A phenylalanine near the target's amino terminus presents its ring to two binder helices at once. The target is a bacterial DUF3791 domain-containing protein, and its partner is a 93-residue minibinder. Structures and outcomes here are computed predictions of interface quality, untested by experiment.

Target sequence: MNKETFSFVIYMIHACANKWGKLPSEVYHLLSKADCIDKFLVLHFDVLHTQSTSYIVDDIKEYLEVRGVNL

Starting binder: SEEEIEEEAEELLAGLSKKLRKAIKEVVKVARKLAKNYGVSPEEVYPLMKNGFYKEEKKEIEKAIDELLEEAEKEGVDPFIIFYILVLLINLQ

The predicted pose of the binder on its target:
């Protein structure tokens, strides 16, 4: 884990919270249910961080839905 | 409520070493300072870092995060606990 990936994860949790109208802590727990931080955000950081915030938020939502975690 | 969130964060912090608590609070402090200087929310400092425009304040947040992660690794603390604490703290007033 490096400072860029760490900062990215924190940022994306809050971006999802803002878009979904949820608390950041609620988003953290939703992502944790599907291992989204490790298996998606950290694992694919090199590709994801080049994309727009809105695009990544939508990708996270899809990741969760495929794994049965609904907003 | 914000009070409940702050109380939860303080309980988690109390289970950590003094050094690690200080390192976490320093990240929050520097992130809030930088956010105020640039008129953004504290979690928005990531886009500023990503753009590669490093000012002294941006170097300050990078140093704070590096020191936090180094201390957590040294103590064998799960970085997900630290993520959660920061998620709770970074946008509180």
């Amino acid at each position: 884990m490096n400072k860029e990936t760490f900062s990215f994860v924190i940022y994306m949790i809050h971006a999802c919270a803002n878009k979904w109208g949820k608390l950041p802590s609620e988003v953290y727990h939703l992502l944790s249910k599907a291992d989204c931080i490790d298996k998606f955000l950290v694992l694919h950081f090199d590709v994801l961080h080049t994309q727009s915030t809105s695009y990544i938020v939508d990708d996270i939502k899809e990741y969760l839905e495929v794994r049965g975690v609904n907003l | 409520s914000e009070e409940e969130i702050e109380e939860e964060a303080e309980e988690l912090l109390a289970g950590l070493s003094k050094k690690l608590r200080k390192a976490i609070k320093e990240v929050v402090k520097v992130a809030r300072k930088l956010a105020k200087n640039y008129g953004v929310s504290p979690e928005e400092v990531y886009p500023l870092m990503k753009n590669g425009f490093y000012k002294e304040e941006k170097k300050e947040i990078e140093k704070a995060i590096d020191e936090l992660l180094e201390e957590a690794e040294k103590e064998g603390v799960d970085p997900f606990i630290i993520f959660y604490i920061l998620v709770l703290l970074i946008n509180l007033q």

Binder helix 3 lies against target Y11 and its neighbors, helix 4 covers target K3 and F6, and helix 5 runs from target I37 across to H14. Every swap is in the binder. Each mutant is built on and compared with the baseline, the best design so far.

N91L changes a helix 5 asparagine that only grazes target H14. The swap is predicted to be unfavorable for binding. The mutant has no reliable placement on the target, so its contacts cannot explain the loss, and the starting design remains the baseline.

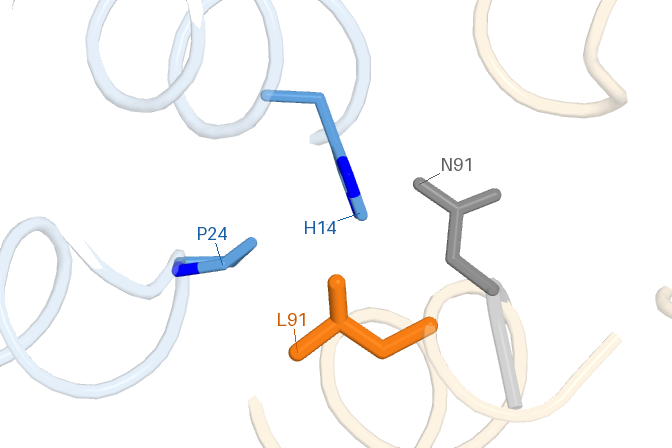
N91L beside target H14 and P24, with the old side chain gray, the new one orange and target residues blue. Each close-up shows one of several predicted models, with close polar atoms joined by dashes; the description keeps to bonds found in a majority of the models.

F83A removes a helix 5 ring that rests against target M1, F6, V9 and I10. The F83A variant gains a great deal of predicted affinity and becomes the baseline. Alanine touches only target F6, but binder P79 and F80 now reach target M1, and binder L69 reaches target K3. The ring probably crowds this spot, whereas a methyl group lets the surrounding residues settle.

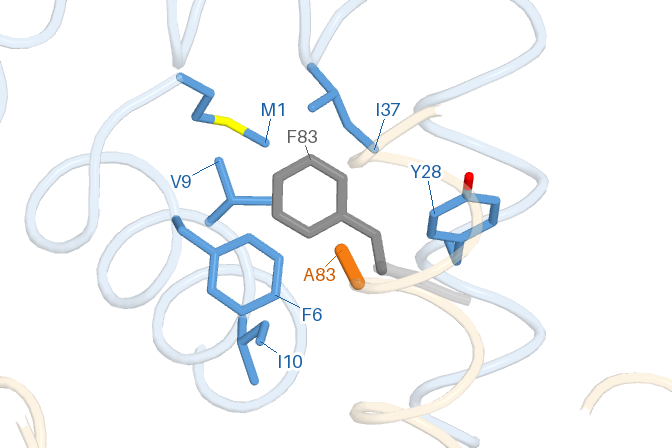
F83A among target M1, F6, V9 and I10.

P47I+I82Y+L88T alters a helix 3 proline on target Y11 and two helix 5 residues, one against target F6 and one brushing target S25. Predicted binding goes down sharply. No dependable complex emerges, and the loss cannot be assigned to any single swap.

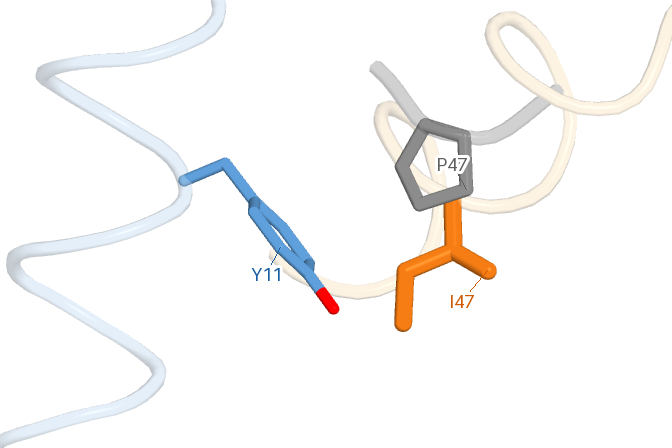
P47I next to target Y11.

L88Q changes only the leucine that brushes target S25. It is computed to be strongly unfavorable for binding. Glutamine lies against S25, and the backbone of binder V87 gains a hydrogen bond to target H14, so the contacts do not account for the result. Leucine may support the binder's own fold in a way that polar glutamine and threonine cannot.

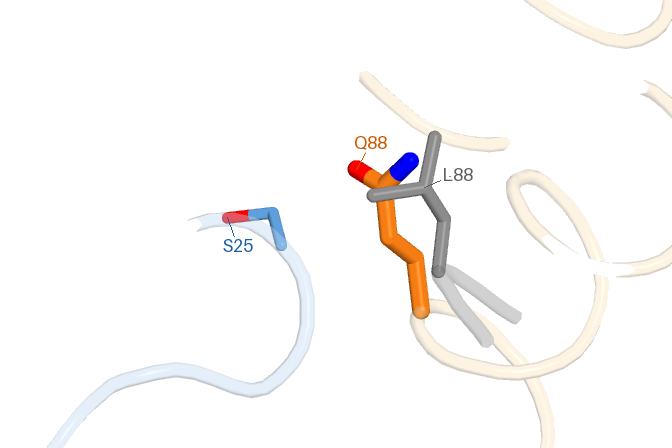
L88Q next to target S25.

K50L+E62Q+L69I spans helices 3 and 4. Binder K50 touches target H49 and hydrogen-bonds to its backbone, E62 lies on target K3 near the like-charged E4, and L69 covers target N2, K3 and F6. This variant loses much of its predicted affinity. Its position on the target is uncertain, leaving the responsible swap unidentified.

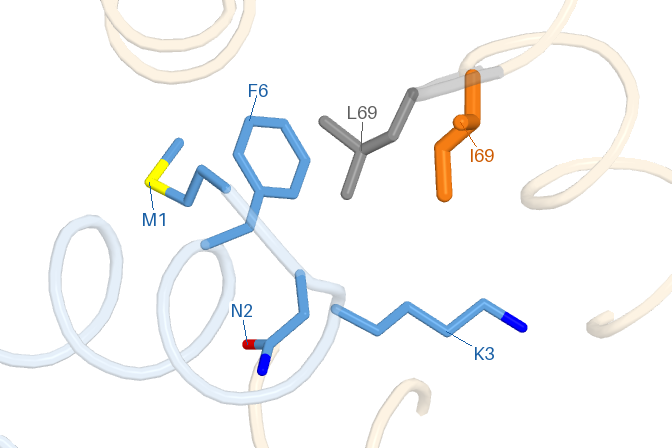
L69I with target M1, N2, K3 and F6.

K50P replaces just the helix 3 lysine that bonds to the backbone of target H49. Modelled binding goes down. Proline makes no lasting target contact, and binder Y46 slips from target F8 and Y11 toward I10. The missing hydrogen bond is a likely cause, and proline, which lacks a backbone NH, may also distort the helix.

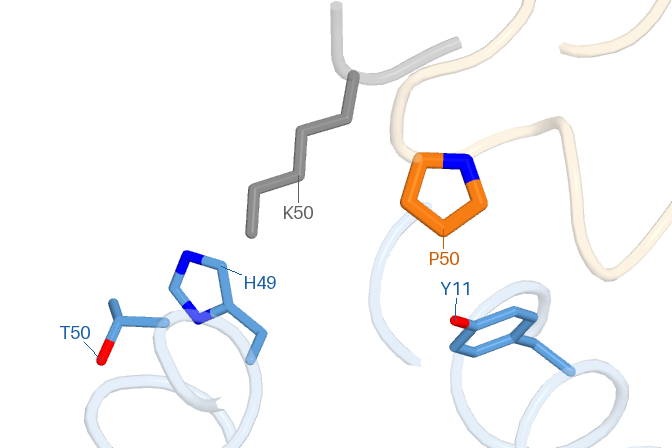
K50P with target Y11, H49 and T50.

F80K replaces a ring early in helix 5 that touches target M1, I37, D38 and V42, while its backbone hydrogen-bonds to target Y28. The swap is favorable for predicted binding and joins the baseline. Lysine keeps the backbone bond and the contacts with I37 and D38, and adds a salt bridge to D38. It appears to suit a mixed patch, offering methylene groups to the isoleucine and a positive tip to the aspartate.

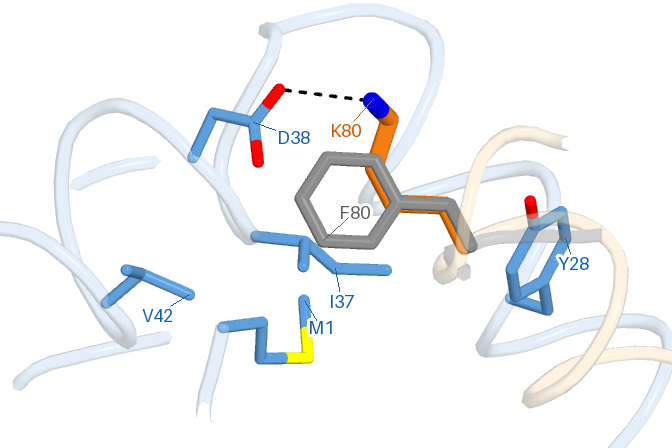
F80K among target M1, Y28, I37, D38 and V42.

P79I+L86V+N91M runs along helix 5, where the proline touches target M1, the leucine meets target F6 and I10, and the asparagine skims target H14. The variant gains predicted affinity, and all three swaps are carried forward. Binder I79 covers target M1 and F6, V86 retains target I10, and M91 extends onto target L23, P24 and S25, although binder A83 leaves F6. Broader packing at both ends of the helix plausibly explains the gain, but the credit belongs to the set.

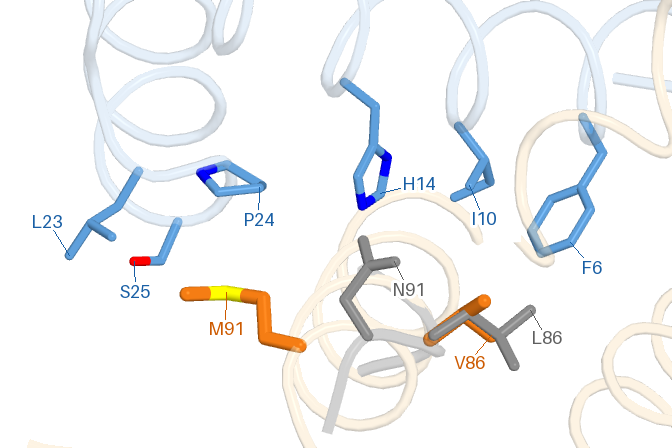
N91M and L86V with target F6, I10, H14, L23, P24 and S25.

E62W+D66Y+M91S replaces the helix 4 acids lying on target K3, of which D66 forms a salt bridge, along with the methionine on target L23, P24 and S25. Computed binding falls steeply. Tryptophan spreads over target K3, E4 and S7, but tyrosine finds no stable partner and serine scarcely reaches target H14 and P24. The lost salt bridge and the lost methionine packing may both contribute.

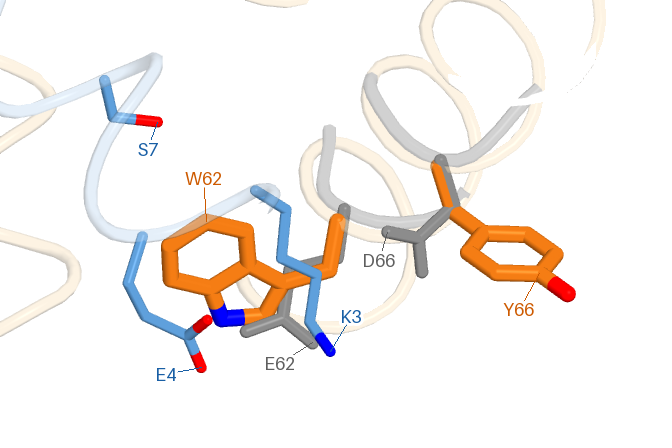
E62W and D66Y with target K3, E4 and S7.

Y46F takes the hydroxyl from a helix 3 tyrosine nestled against target S7, F8, Y11 and F45. This is predicted to be unfavorable for binding. Phenylalanine touches only target S7 and I10, and binder K50 loses its hydrogen bond to target H49. The hydroxyl seems to help seat the ring among the target's aromatic residues, though no hydrogen-bond partner for it is evident.

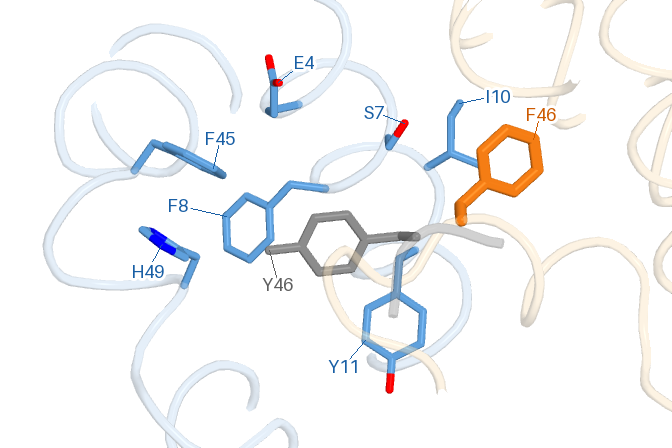
Y46F among target S7, F8, I10, Y11, F45 and H49.

I90S puts a small polar residue in place of the helix 5 isoleucine resting on target H14. The I90S variant suffers a large loss of predicted affinity. Serine hardly reaches H14, and binder Y46 trades target F8 and Y11 for I10. Nonpolar bulk here probably helps position the binder well beyond the immediate contact.

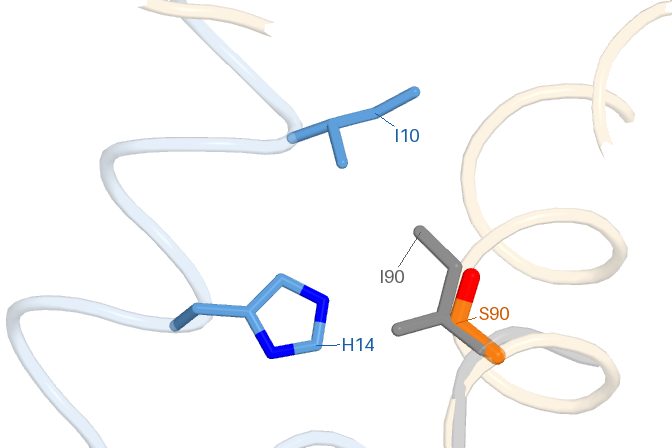
I90S beside target I10 and H14.

Y84L replaces a helix 5 tyrosine that lies across target S25, Y28 and H29 and hydrogen-bonds to H29. Binding is expected to go down. Leucine meets target P24, S25 and Y28 but misses H29. Among other shifts, binder E4 and I5 reach target L23, binder K80 loses its backbone bond to target Y28, and binder I90 leaves target H14. A flat ring may be what keeps this helix aligned.

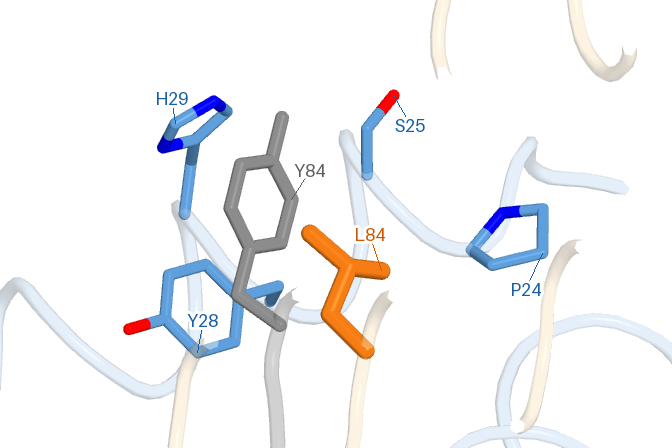
Y84L with target P24, S25, Y28 and H29.

M91Q exchanges the methionine on target L23, P24 and S25 for a polar side chain of similar length. The swap is neutral for predicted binding, and the baseline keeps methionine. Glutamine touches target P24 and hydrogen-bonds to both the backbone and the side chain of S25. These bonds apparently make up for the packing given away.

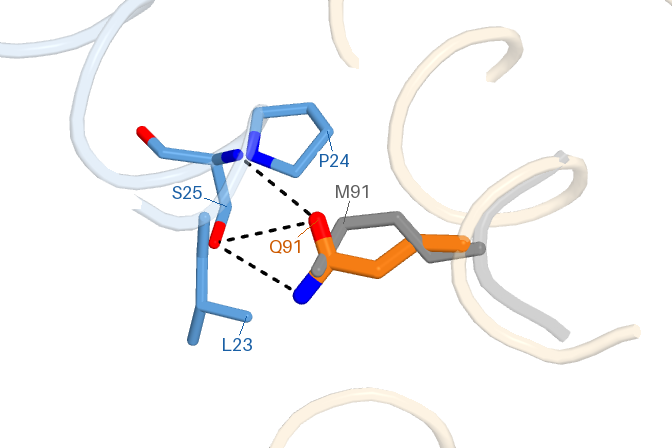
M91Q beside target L23, P24 and S25.

Y46V puts a short branched residue where tyrosine meets target S7, F8, Y11 and F45. The variant loses modelled affinity by a wide margin. Like phenylalanine, valine touches only target S7 and I10, and the bond from binder K50 to target H49 disappears. Binder I90 also leaves target H14. The larger penalty suggests that the ring matters in addition to the hydroxyl.

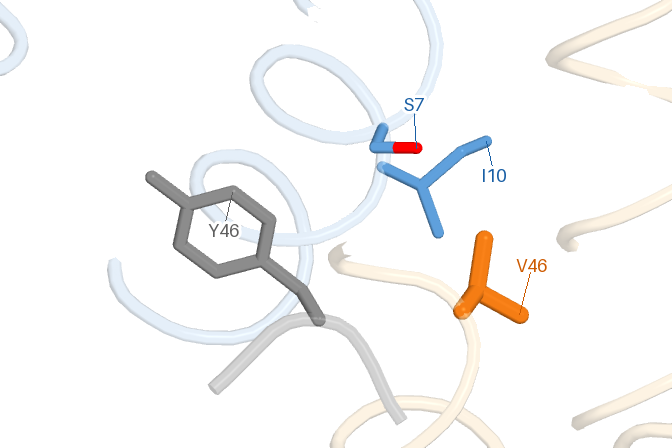
Y46V with target S7 and I10, the old binder laid onto the new pose.

I79V trims a carbon from the helix 5 isoleucine on target M1 and F6. Predicted binding stays about where it is, and isoleucine is retained. Valine reaches the same target residues, so either branched nonpolar side chain seems sufficient.

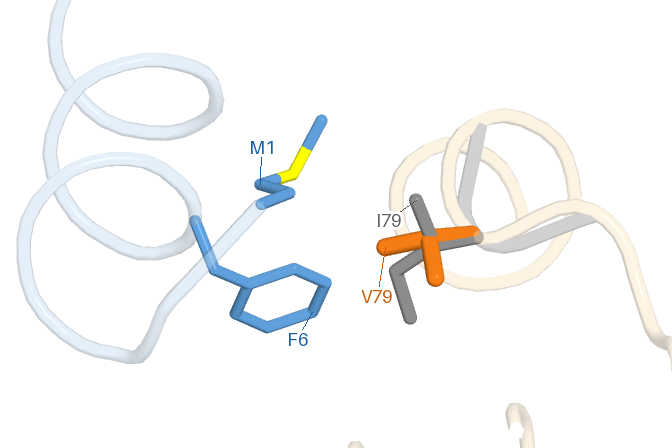
I79V beside target M1 and F6.

Y46L+K80R+V86L changes the tyrosine at the target's aromatic patch, the lysine paired with target D38 and the valine on target I10. The combination is computed to be highly unfavorable for binding. Binder L46 touches only target S7 and I10, R80 keeps the salt bridge but gives up packing against target I37 and D38, and L86 reaches target F6 as well as I10. The bond to target H49 is lost again. This resembles the other position 46 mutants, although the accompanying swaps may share the blame.

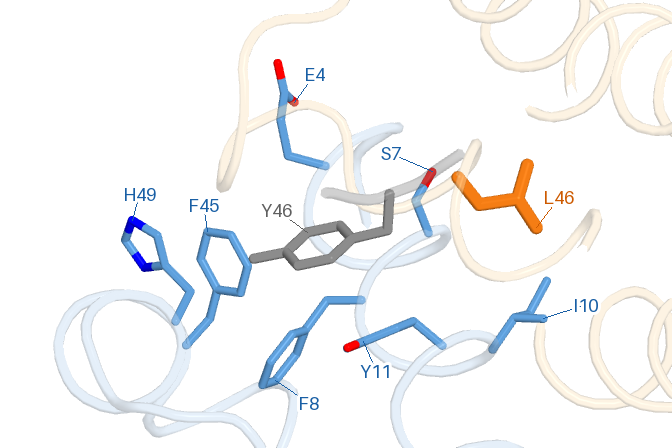
Y46L among target S7, F8, I10, Y11, F45 and H49.

E44P+E62L+L68P alters a helix 3 glutamate at the fringe of target Y11, the helix 4 glutamate on target K3 and a helix 4 leucine on target F6. The variant is predicted to lose affinity. Binder L62 lies against target K3 and E4, but neither proline holds a target contact, and the bond from binder K50 to target H49 and the contact of binder I90 with target H14 both vanish. Proline strain in the helices is plausible but cannot be separated from the loss of charge.

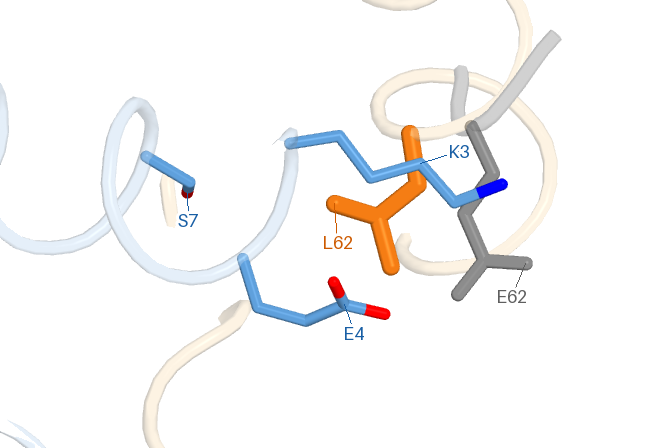
E62L with target K3, E4 and S7.

E62K reverses the charge of the glutamate that sits on target K3, close to target E4. Modelled binding declines. Lysine still touches K3 and removes the pairing of acids, but it brings two positive side chains together instead. The target lysine may therefore be the more influential neighbor.

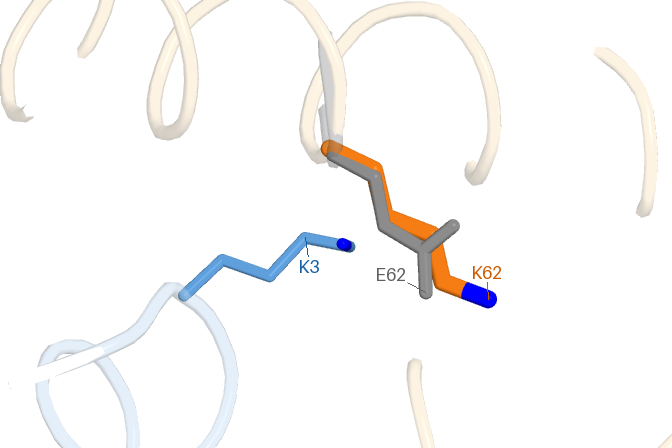
E62K next to target K3.

S41G+E43D+Y84F changes a loop serine with no persistent target contact, a helix 3 glutamate on target Y11 and H14, and the tyrosine bonded to target H29. Together the swaps are neutral for predicted binding, and the baseline stands. Glycine stays clear of the target, aspartate keeps only H14, and binder M49 gains target S7. Phenylalanine still covers target S25, Y28 and H29 without the hydrogen bond. Unless the other swaps mask a loss, the ring matters more than the hydroxyl here.

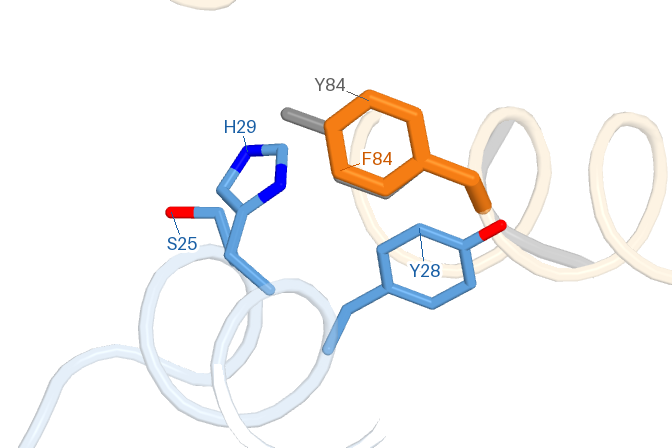
Y84F with target S25, Y28 and H29.

The best design of the series carries P79I+F80K+F83A+L86V+N91M, all in helix 5. Its interface is modelled with confidence, and its predicted binding is far better than that of the start.

Final binder: SEEEIEEEAEELLAGLSKKLRKAIKEVVKVARKLAKNYGVSPEEVYPLMKNGFYKEEKKEIEKAIDELLEEAEKEGVDIKIIAYIVVLLIMLQ

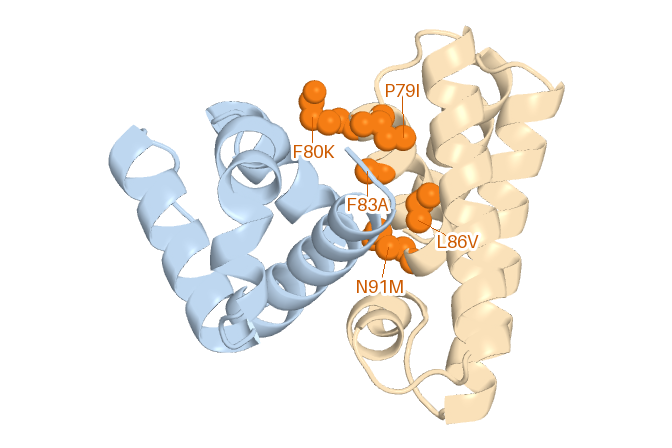
The final complex, with the target pale blue, the binder pale orange and side chains that differ from the start as orange spheres.

Against this target, the predictions favor a nonpolar face fitted closely around target M1, F6 and I10. The clearest gain comes from a small residue, alanine, at binder position 83. Aliphatic side chains surround it at 65, 68, 69, 79, 82 and 86, with isoleucine or valine serving equally at 79. Elsewhere on helix 5, the preferred residues are lysine at 80 for target I37 and D38, an aromatic ring at 84 over target Y28 and H29, isoleucine at 90 against target H14, and a long, flexible methionine or glutamine at 91 to reach target P24 and S25.

On the other helices, the predictions favor tyrosine specifically at binder position 46, against target F8, Y11 and F45, together with lysine at 50 for the backbone of target H49. The best design also keeps acids at 62 and 66 beside target K3, though 66 is never varied alone. The changes to avoid are a bulky ring at 83, a positive charge at 62, leucine at 91, polar replacements at 88 or 90, and new prolines within the contacting helices.